# Side-chain changes in an antibody Fv against a Georgenia N-acetyltransferase

The target was an N-acetyltransferase from Georgenia yuyongxinii.

Target sequence: MDMVVRQAEEQFEAWVESRYAGRTQFIDDGGRRIFFHTEVAPEFGGQGVAQRLVGGALAQTWAAGLRVVPVCPFVRGYLTRHPELDGTVEAVTRETWHLVRDLLPPEERAAGMPVVEPT

Starting Fv, with VH and VL each numbered sequentially: VH: DVQLQESGPGLVKPSQSLSLTCSVTGYSTTNRYILNWIRQFPGNKLEWMGYIISDGSTKYNPSLKNRVSITRDTSKNQFFLKLNSVTAEDTARYYCTRLEKDSEYWGQGTLVTVSA VL: DIVMTQSQKFMSTSVGDRVSITCKASQNINKMLAWYQQKPGQSPKLLIYSAYKRATGVPDRFTGSGSGTDFTLTINNMKSEDLADYFCQQDNDLPYTFGAGTKLELK

Co-folded model of the target and the binder:
Amino acid sequence: MDMVVRQAEEQFEAWVESRYAGRTQFIDDGGRRIFFHTEVAPEFGGQGVAQRLVGGALAQTWAAGLRVVPVCPFVRGYLTRHPELDGTVEAVTRETWHLVRDLLPPEERAAGMPVVEPT
Amino acid sequence: DVQLQESGPGLVKPSQSLSLTCSVTGYSTTNRYILNWIRQFPGNKLEWMGYIISDGSTKYNPSLKNRVSITRDTSKNQFFLKLNSVTAEDTARYYCTRLEKDSEYWGQGTLVTVSA
Amino acid sequence: DIVMTQSQKFMSTSVGDRVSITCKASQNINKMLAWYQQKPGQSPKLLIYSAYKRATGVPDRFTGSGSGTDFTLTINNMKSEDLADYFCQQDNDLPYTFGAGTKLELK
Repeated sequence: MDMVVRQAEEQFEAWVESRYAGRTQFIDDGGRRIFFHTEVAPEFGGQGVAQRLVGGALAQTWAAGLRVVPVCPFVRGYLTRHPELDGTVEAVTRETWHLVRDLLPPEERAAGMPVVEPT
Repeated sequence: DVQLQESGPGLVKPSQSLSLTCSVTGYSTTNRYILNWIRQFPGNKLEWMGYIISDGSTKYNPSLKNRVSITRDTSKNQFFLKLNSVTAEDTARYYCTRLEKDSEYWGQGTLVTVSA
Repeated sequence: DIVMTQSQKFMSTSVGDRVSITCKASQNINKMLAWYQQKPGQSPKLLIYSAYKRATGVPDRFTGSGSGTDFTLTINNMKSEDLADYFCQQDNDLPYTFGAGTKLELK
């Protein structure tokens, strides 16, 4: 079963055997790519589509010389699970949050801006 | 660096419209922006009036009951506030602000007095 | 609308003191809380955003803390230039709302 991750206008798409399986959405600004939403089509749930989609999208983003801003919770989780990845990641700021907040699903908006914890 | 300057008439008669301009100059590292209008009443109370984002979308404070509109002229790097049907309660210092990554730029504000 | 309450309108302090200004939100605002300083004749100036992050150029004697509904701005080693009005503001929900302010005064 072959899956392809391709870039479209302001999103990466996952396709499995010519069927749409999911997307991860972004906006670009100033050399940064702000990922704000990831979804998988219901019939492809539980098959690792979101993992492969985000992995491919990040790889292509870094290959293009862009920095990643992970507003999307799935992208943040992916980065946490893959600390071996060495691409540039920037923290979510007040400005980047407010640029995309109205595009987020209501539950993600209500959870608030991701916290960068000082240690 | 970005600089903001508000301008417009300082005196407006009740029931008329208040119109202000925010002129943006200087250098920004990004093309996307969030520009707010905020006013400060006598007694120092601050009220967020609304914003316009670089994609042209706007949000307004419902307390203004659809009296407010925010527009822009991107060719002149100017932003506009219009407030209709003003009363003495709209007397305030009006600010435009621009949200940045680790900062926020404010104009000096312009005083608008609503009086007969 | 989310109501932001600064229960102390005035606070008396001395140079060198540690000062804490409080702000309470009427509902959970996560960490979406900013602090502004305003001196007479000047525009408000952003000090703290996201409850704890200092804006560019803000001295480290200013610290913010809190989450949910209860927030604090702390000024360590109070200086005379820190005499001002201080406002909290939430940017969690529209409309964004401000506290009524706290004025720091010398004893």

Every structure and binding outcome described here was computed rather than measured.

## Design 1: VL N30→M and VL D91→Y

In the starting Fv, the first reference, VL N30 hydrogen-bonded to the backbone of target A110 and lay against G112. VL D91 formed a salt bridge with target R94 and a hydrogen bond to H98. Given methionine and tyrosine there, the variant was expected to fall far short of the reference in binding.

No reliable pose emerged. Losing the carboxylate beside target R94 was a plausible cost, although the two changes could not be separated.

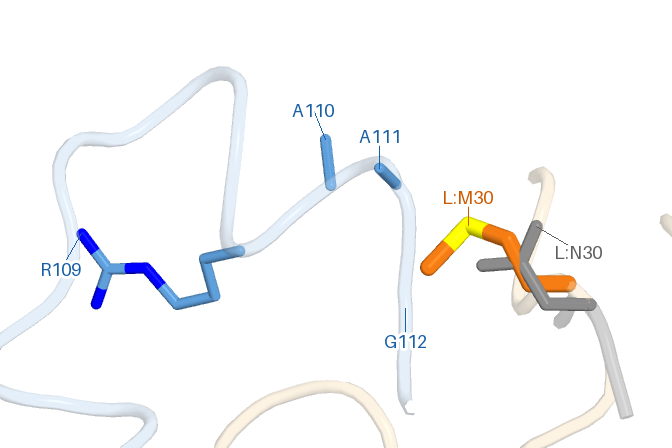
VL N30→M beside target R109 to G112, with the old side chain gray, the new one orange and target residues blue. These views use one predicted model apiece and draw its polar contacts as dashes; some don't hold up in repeat predictions, and the text doesn't count them.

## Design 2: VH L99→I and VL Y52→F

VH L99 rested against target R94, E95 and H98. VL Y52 touched target V115 and P118 and hydrogen-bonded to the backbone of V116. Carrying both changes, the binder was predicted to attach less firmly.

Its placement was uncertain. Either conservative change could have mattered: isoleucine branches closer to the backbone than leucine, and phenylalanine lacks tyrosine's hydroxyl.

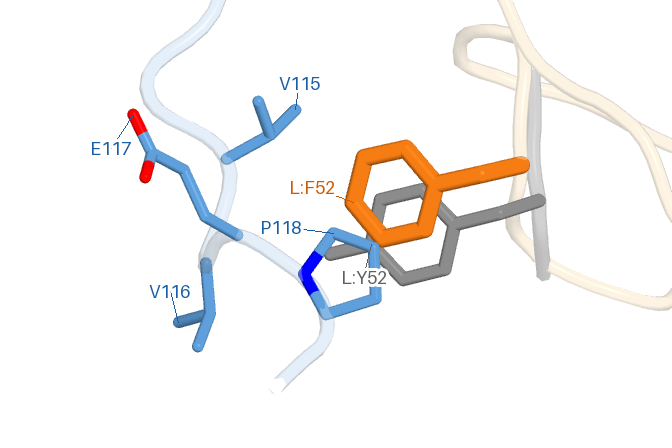
VL Y52→F beside target V115 to P118.

## Design 3: VL Y49→I and VL Y96→L

Framework residue VL Y49 lay against target R94, while VL Y96 contacted and hydrogen-bonded to target H98. These changes, applied together, yielded a looser predicted binder.

The complex could not be modelled with confidence. Smaller aliphatic side chains may have replaced the rings poorly, and leucine could offer no side-chain hydrogen bond.

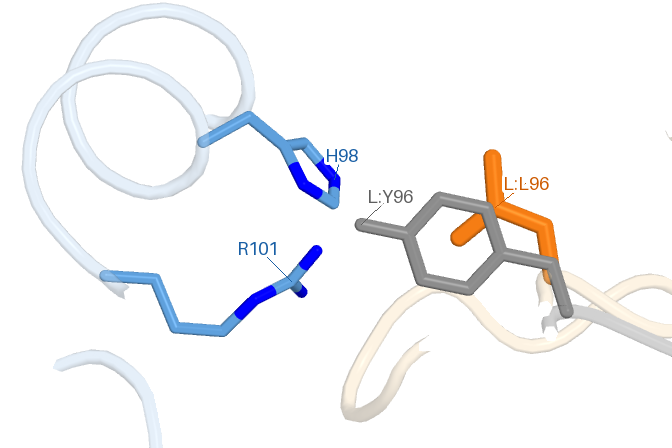
VL Y96→L with target H98 and R101.

## Design 4: VL L94→D

VL L94, in CDR-L3, only grazed target R101. Aspartate seemed to leave predicted affinity about where it was, and was not kept.

It formed a salt bridge with target R101, but VL N30 lost its hydrogen bond to target A110 and VL M32 its contact with target M113. Gains and losses may have cancelled.

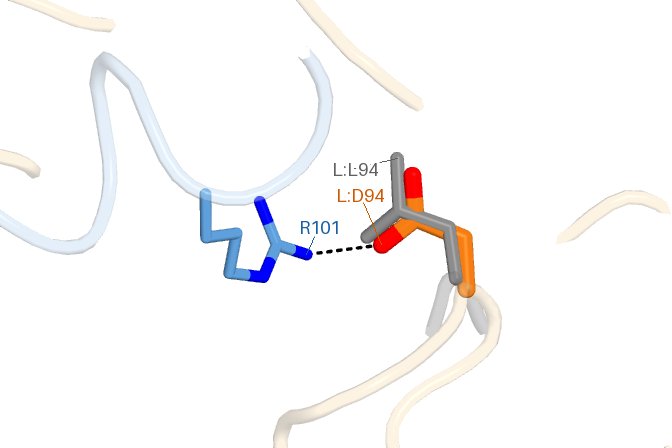
VL L94→D near target R101, with the old binder laid onto the new pose.

## Design 5: VH T29→V and VL N30→Y

VH T29, in CDR-H1, scarcely reached target G30, whereas VL N30 engaged the target loop at A110 and G112. Computed binding after these changes was far weaker.

There was no dependable pose to inspect, but a tyrosine ring may have been too bulky for that loop.

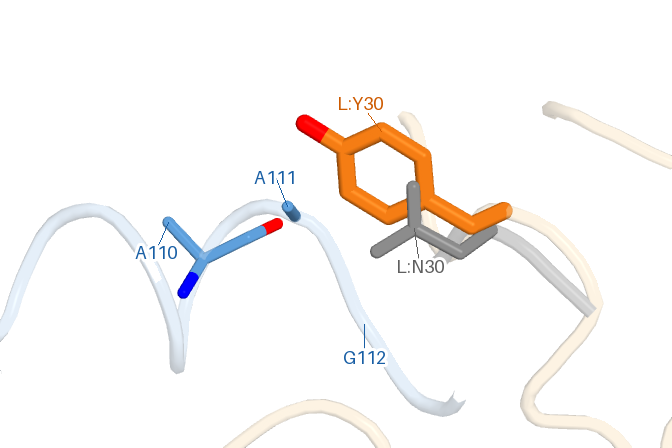
VL N30→Y beside target A110 to G112, with the variant laid onto the reference pose.

## Design 6: VL N30→F and VL K31→D

In CDR-L1, VL N30 bonded to the target backbone at A110, and VL K31 leaned on target V115. Given both replacements, the variant was expected to bind far less well than the reference.

Its contacts remained unresolved. Phenylalanine could not reproduce the amide's hydrogen bond, though the neighbouring charge reversal may also have contributed.

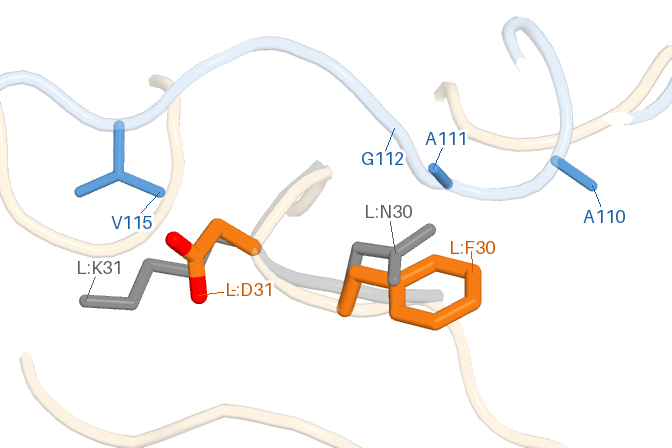
VL N30→F and VL K31→D near target A110 to G112 and V115, overlaid on the reference pose.

## Design 7: VL S50→E and VL D91→E

VL S50, in CDR-L2, made marginal contact with target M113, and VL D91 held target R94 and H98. Carrying two glutamates, the binder was predicted to attach more firmly, and it became the reference.

The pose shifted. VL E50 lay against target M113 and hydrogen-bonded to its backbone, probably because glutamate reaches farther than serine. VL E91 preserved the aspartate's contacts and added a hydrogen bond from its backbone to target R101, while VL N30 lost its bond to target A110. This design alone could not apportion the credit.

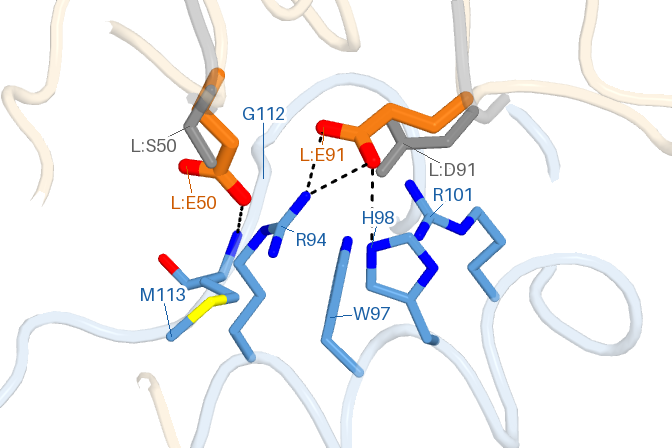
VL D91→E and VL S50→E near target R94, H98, R101 and M113, with the old binder laid onto the new pose.

## Design 8: VL L94→P

In the new reference, VL L94 brushed target D102. Proline at this position yielded a looser predicted binder.

It settled against target R101, the pose moved, and contacts rearranged as far away as VH R32. These contacts did not clearly explain the loss; proline's constrained backbone may have suited CDR-L3 poorly.

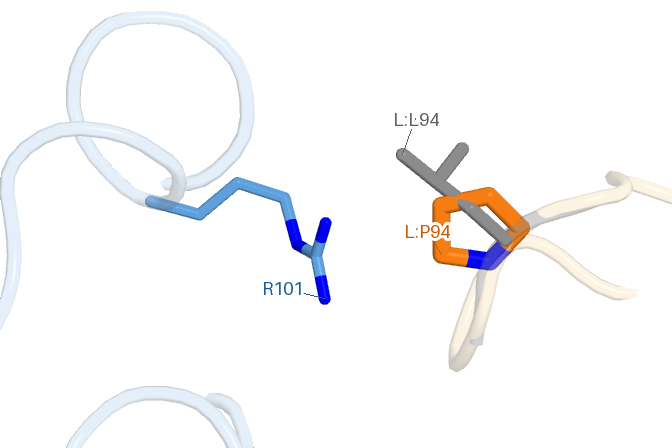
VL L94→P near target R101, with the old binder laid onto the new pose.

## Design 9: VL E91→D

VL E91 contacted target R94, H98 and R101. Restoring aspartate appeared to leave computed affinity roughly unchanged, and the reference kept glutamate.

Despite a shifted pose, aspartate retained the salt bridge to target R94 and the hydrogen bond to H98, so either acid seemed adequate. Because this variant differed from the start only by VL S50→E, that change probably accounted for the earlier gain.

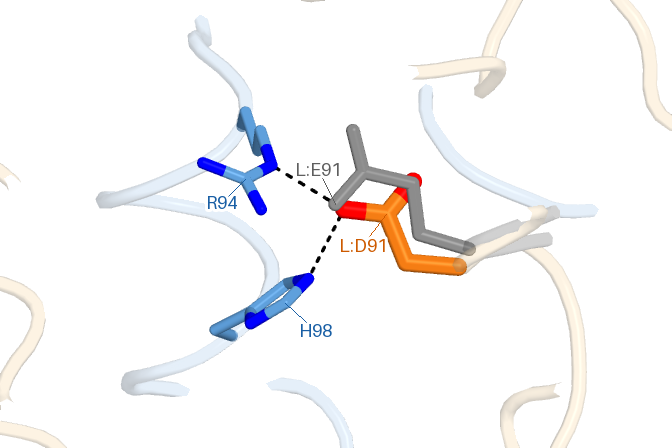
VL E91→D with target R94 and H98, the old binder laid onto the new pose.

## Design 10: VH I34→P and VH D102→T

VH I34 sat against target E95, H98 and L99. VH D102 touched target T93 and hydrogen-bonded to the backbone of R94. Modelled binding after the two changes was far weaker.

No trustworthy pose was found. Proline may have distorted the CDR-H1 backbone, or threonine may have failed to maintain the CDR-H3 hydrogen bond.

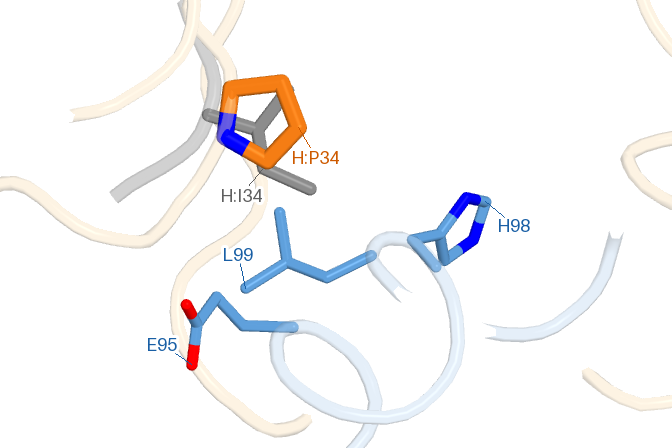
VH I34→P near target E95, H98 and L99, overlaid on the reference pose.

## Design 11: VH L99→W and VL N30→F

VH L99 fitted against the target helix at R94, E95 and H98, and VL N30 now simply touched target A110. Given two aromatic replacements, the variant was expected to fall far below the reference in binding.

The binding geometry was undetermined. Crowding was possible at either site; together with the isoleucine variant, this tentatively suggested that leucine's shape mattered at VH 99.

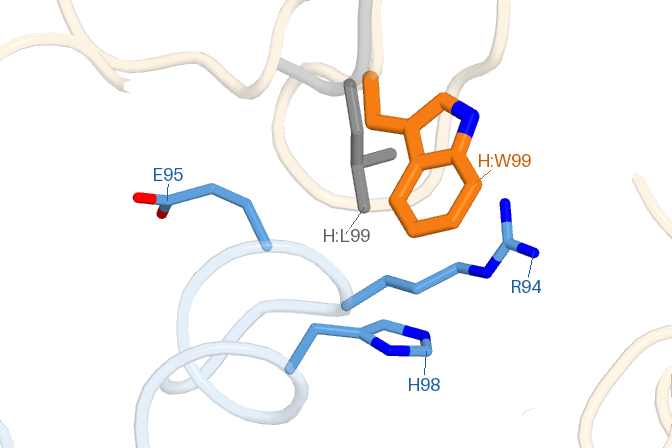
VH L99→W with target R94, E95 and H98.

## Design 12: VH E104→Q and VL K53→L

VH E104 formed a salt bridge with target R94, while VL K53 hardly met target M113. Carrying both neutral replacements, the binder was predicted to attach less firmly.

Glutamine still hydrogen-bonded to target R94, leucine only skimmed target V115, and VH I34 lost contact with target E95 and L99. Giving up the charge pair was a likely cause, though it was not tested alone.

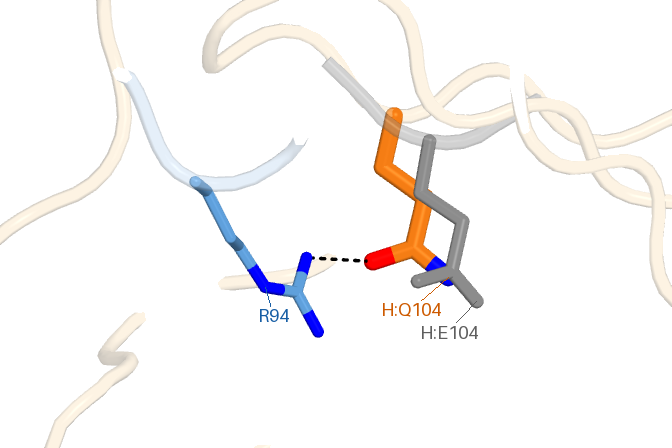
VH E104→Q beside target R94.

## Design 13: VH K101→G

VH K101, in CDR-H3, rested on target T93 and made backbone-to-backbone hydrogen bonds with target R94 and E95. Glycine here yielded a tighter predicted binder, which became the reference.

Of those contacts, only the bond to target E95 remained. Elsewhere, VL N30, K31 and M32 gained contacts with target R109, A111 and R101, respectively, while VH I34 and I53 left target L99. Greater backbone freedom, or one less positive charge near target R94, may have let the Fv seat better.

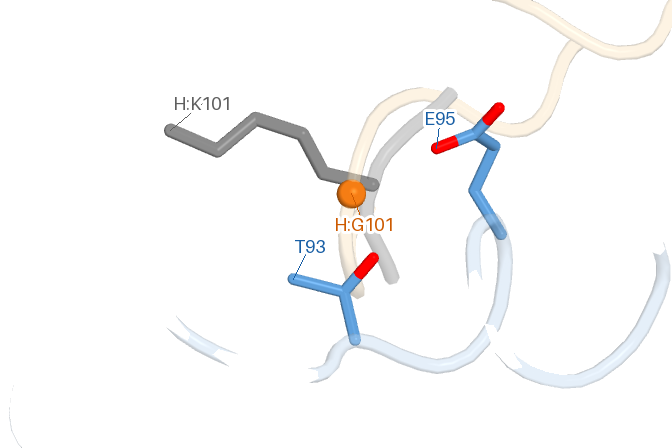
VH K101→G near target T93 and E95.

## Design 14: VH I34→E and VH D55→G

VH I34 lay against target E95 and H98, whereas VH D55, in CDR-H2, had no persistent target contact. The changes seemed to leave predicted affinity higher, and both were kept.

VH E34 hydrogen-bonded to target H98, which gained packing from VH L99 and lost it from VL Y96. VH G55 made no stable contact. A polar partner for the histidine was a plausible benefit, although an indirect contribution from glycine could not be excluded.

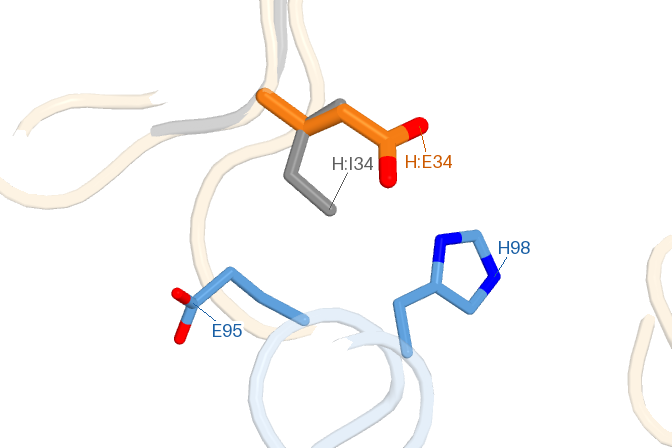
VH I34→E with target E95 and H98.

## The resulting Fv

Design 14 was the best overall, with predicted binding far stronger than at the start. It carried VH I34→E, D55→G and K101→G, together with VL S50→E and D91→E.

Final sequences: VH: DVQLQESGPGLVKPSQSLSLTCSVTGYSTTNRYELNWIRQFPGNKLEWMGYIISGGSTKYNPSLKNRVSITRDTSKNQFFLKLNSVTAEDTARYYCTRLEGDSEYWGQGTLVTVSA VL: DIVMTQSQKFMSTSVGDRVSITCKASQNINKMLAWYQQKPGQSPKLLIYEAYKRATGVPDRFTGSGSGTDFTLTINNMKSEDLADYFCQQENDLPYTFGAGTKLELK

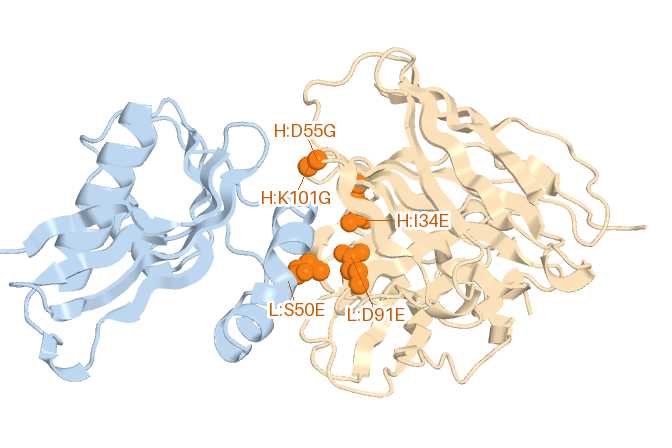
The final complex, with the target pale blue, the binder pale orange and side chains that differ from the start as orange spheres.

## What the target wanted from a binder

The predictions favored acids and hydrogen-bonding groups around the target helix bearing R94 and H98. Target R94 paired with VH E104 and either acid at VL 91, supported by VL Y36 and Y49. Target H98 formed hydrogen bonds with VH E34, VL E91 and VL Y96, while VH L99 supplied nonpolar packing. Glutamate at VL 50, reaching the backbone of target M113, and glycine at VH 101 were the best-supported individual gains.

The predictions disfavored proline at VL 94, where an added salt bridge also brought no net benefit. On the less certain evidence of paired changes, they argued against bulky residues at VL 30, proline at VH 34, reshaping VH L99, replacing the tyrosines at VL 49, 52 and 96, and removing the acids at VL 91, VH 102 and VH 104.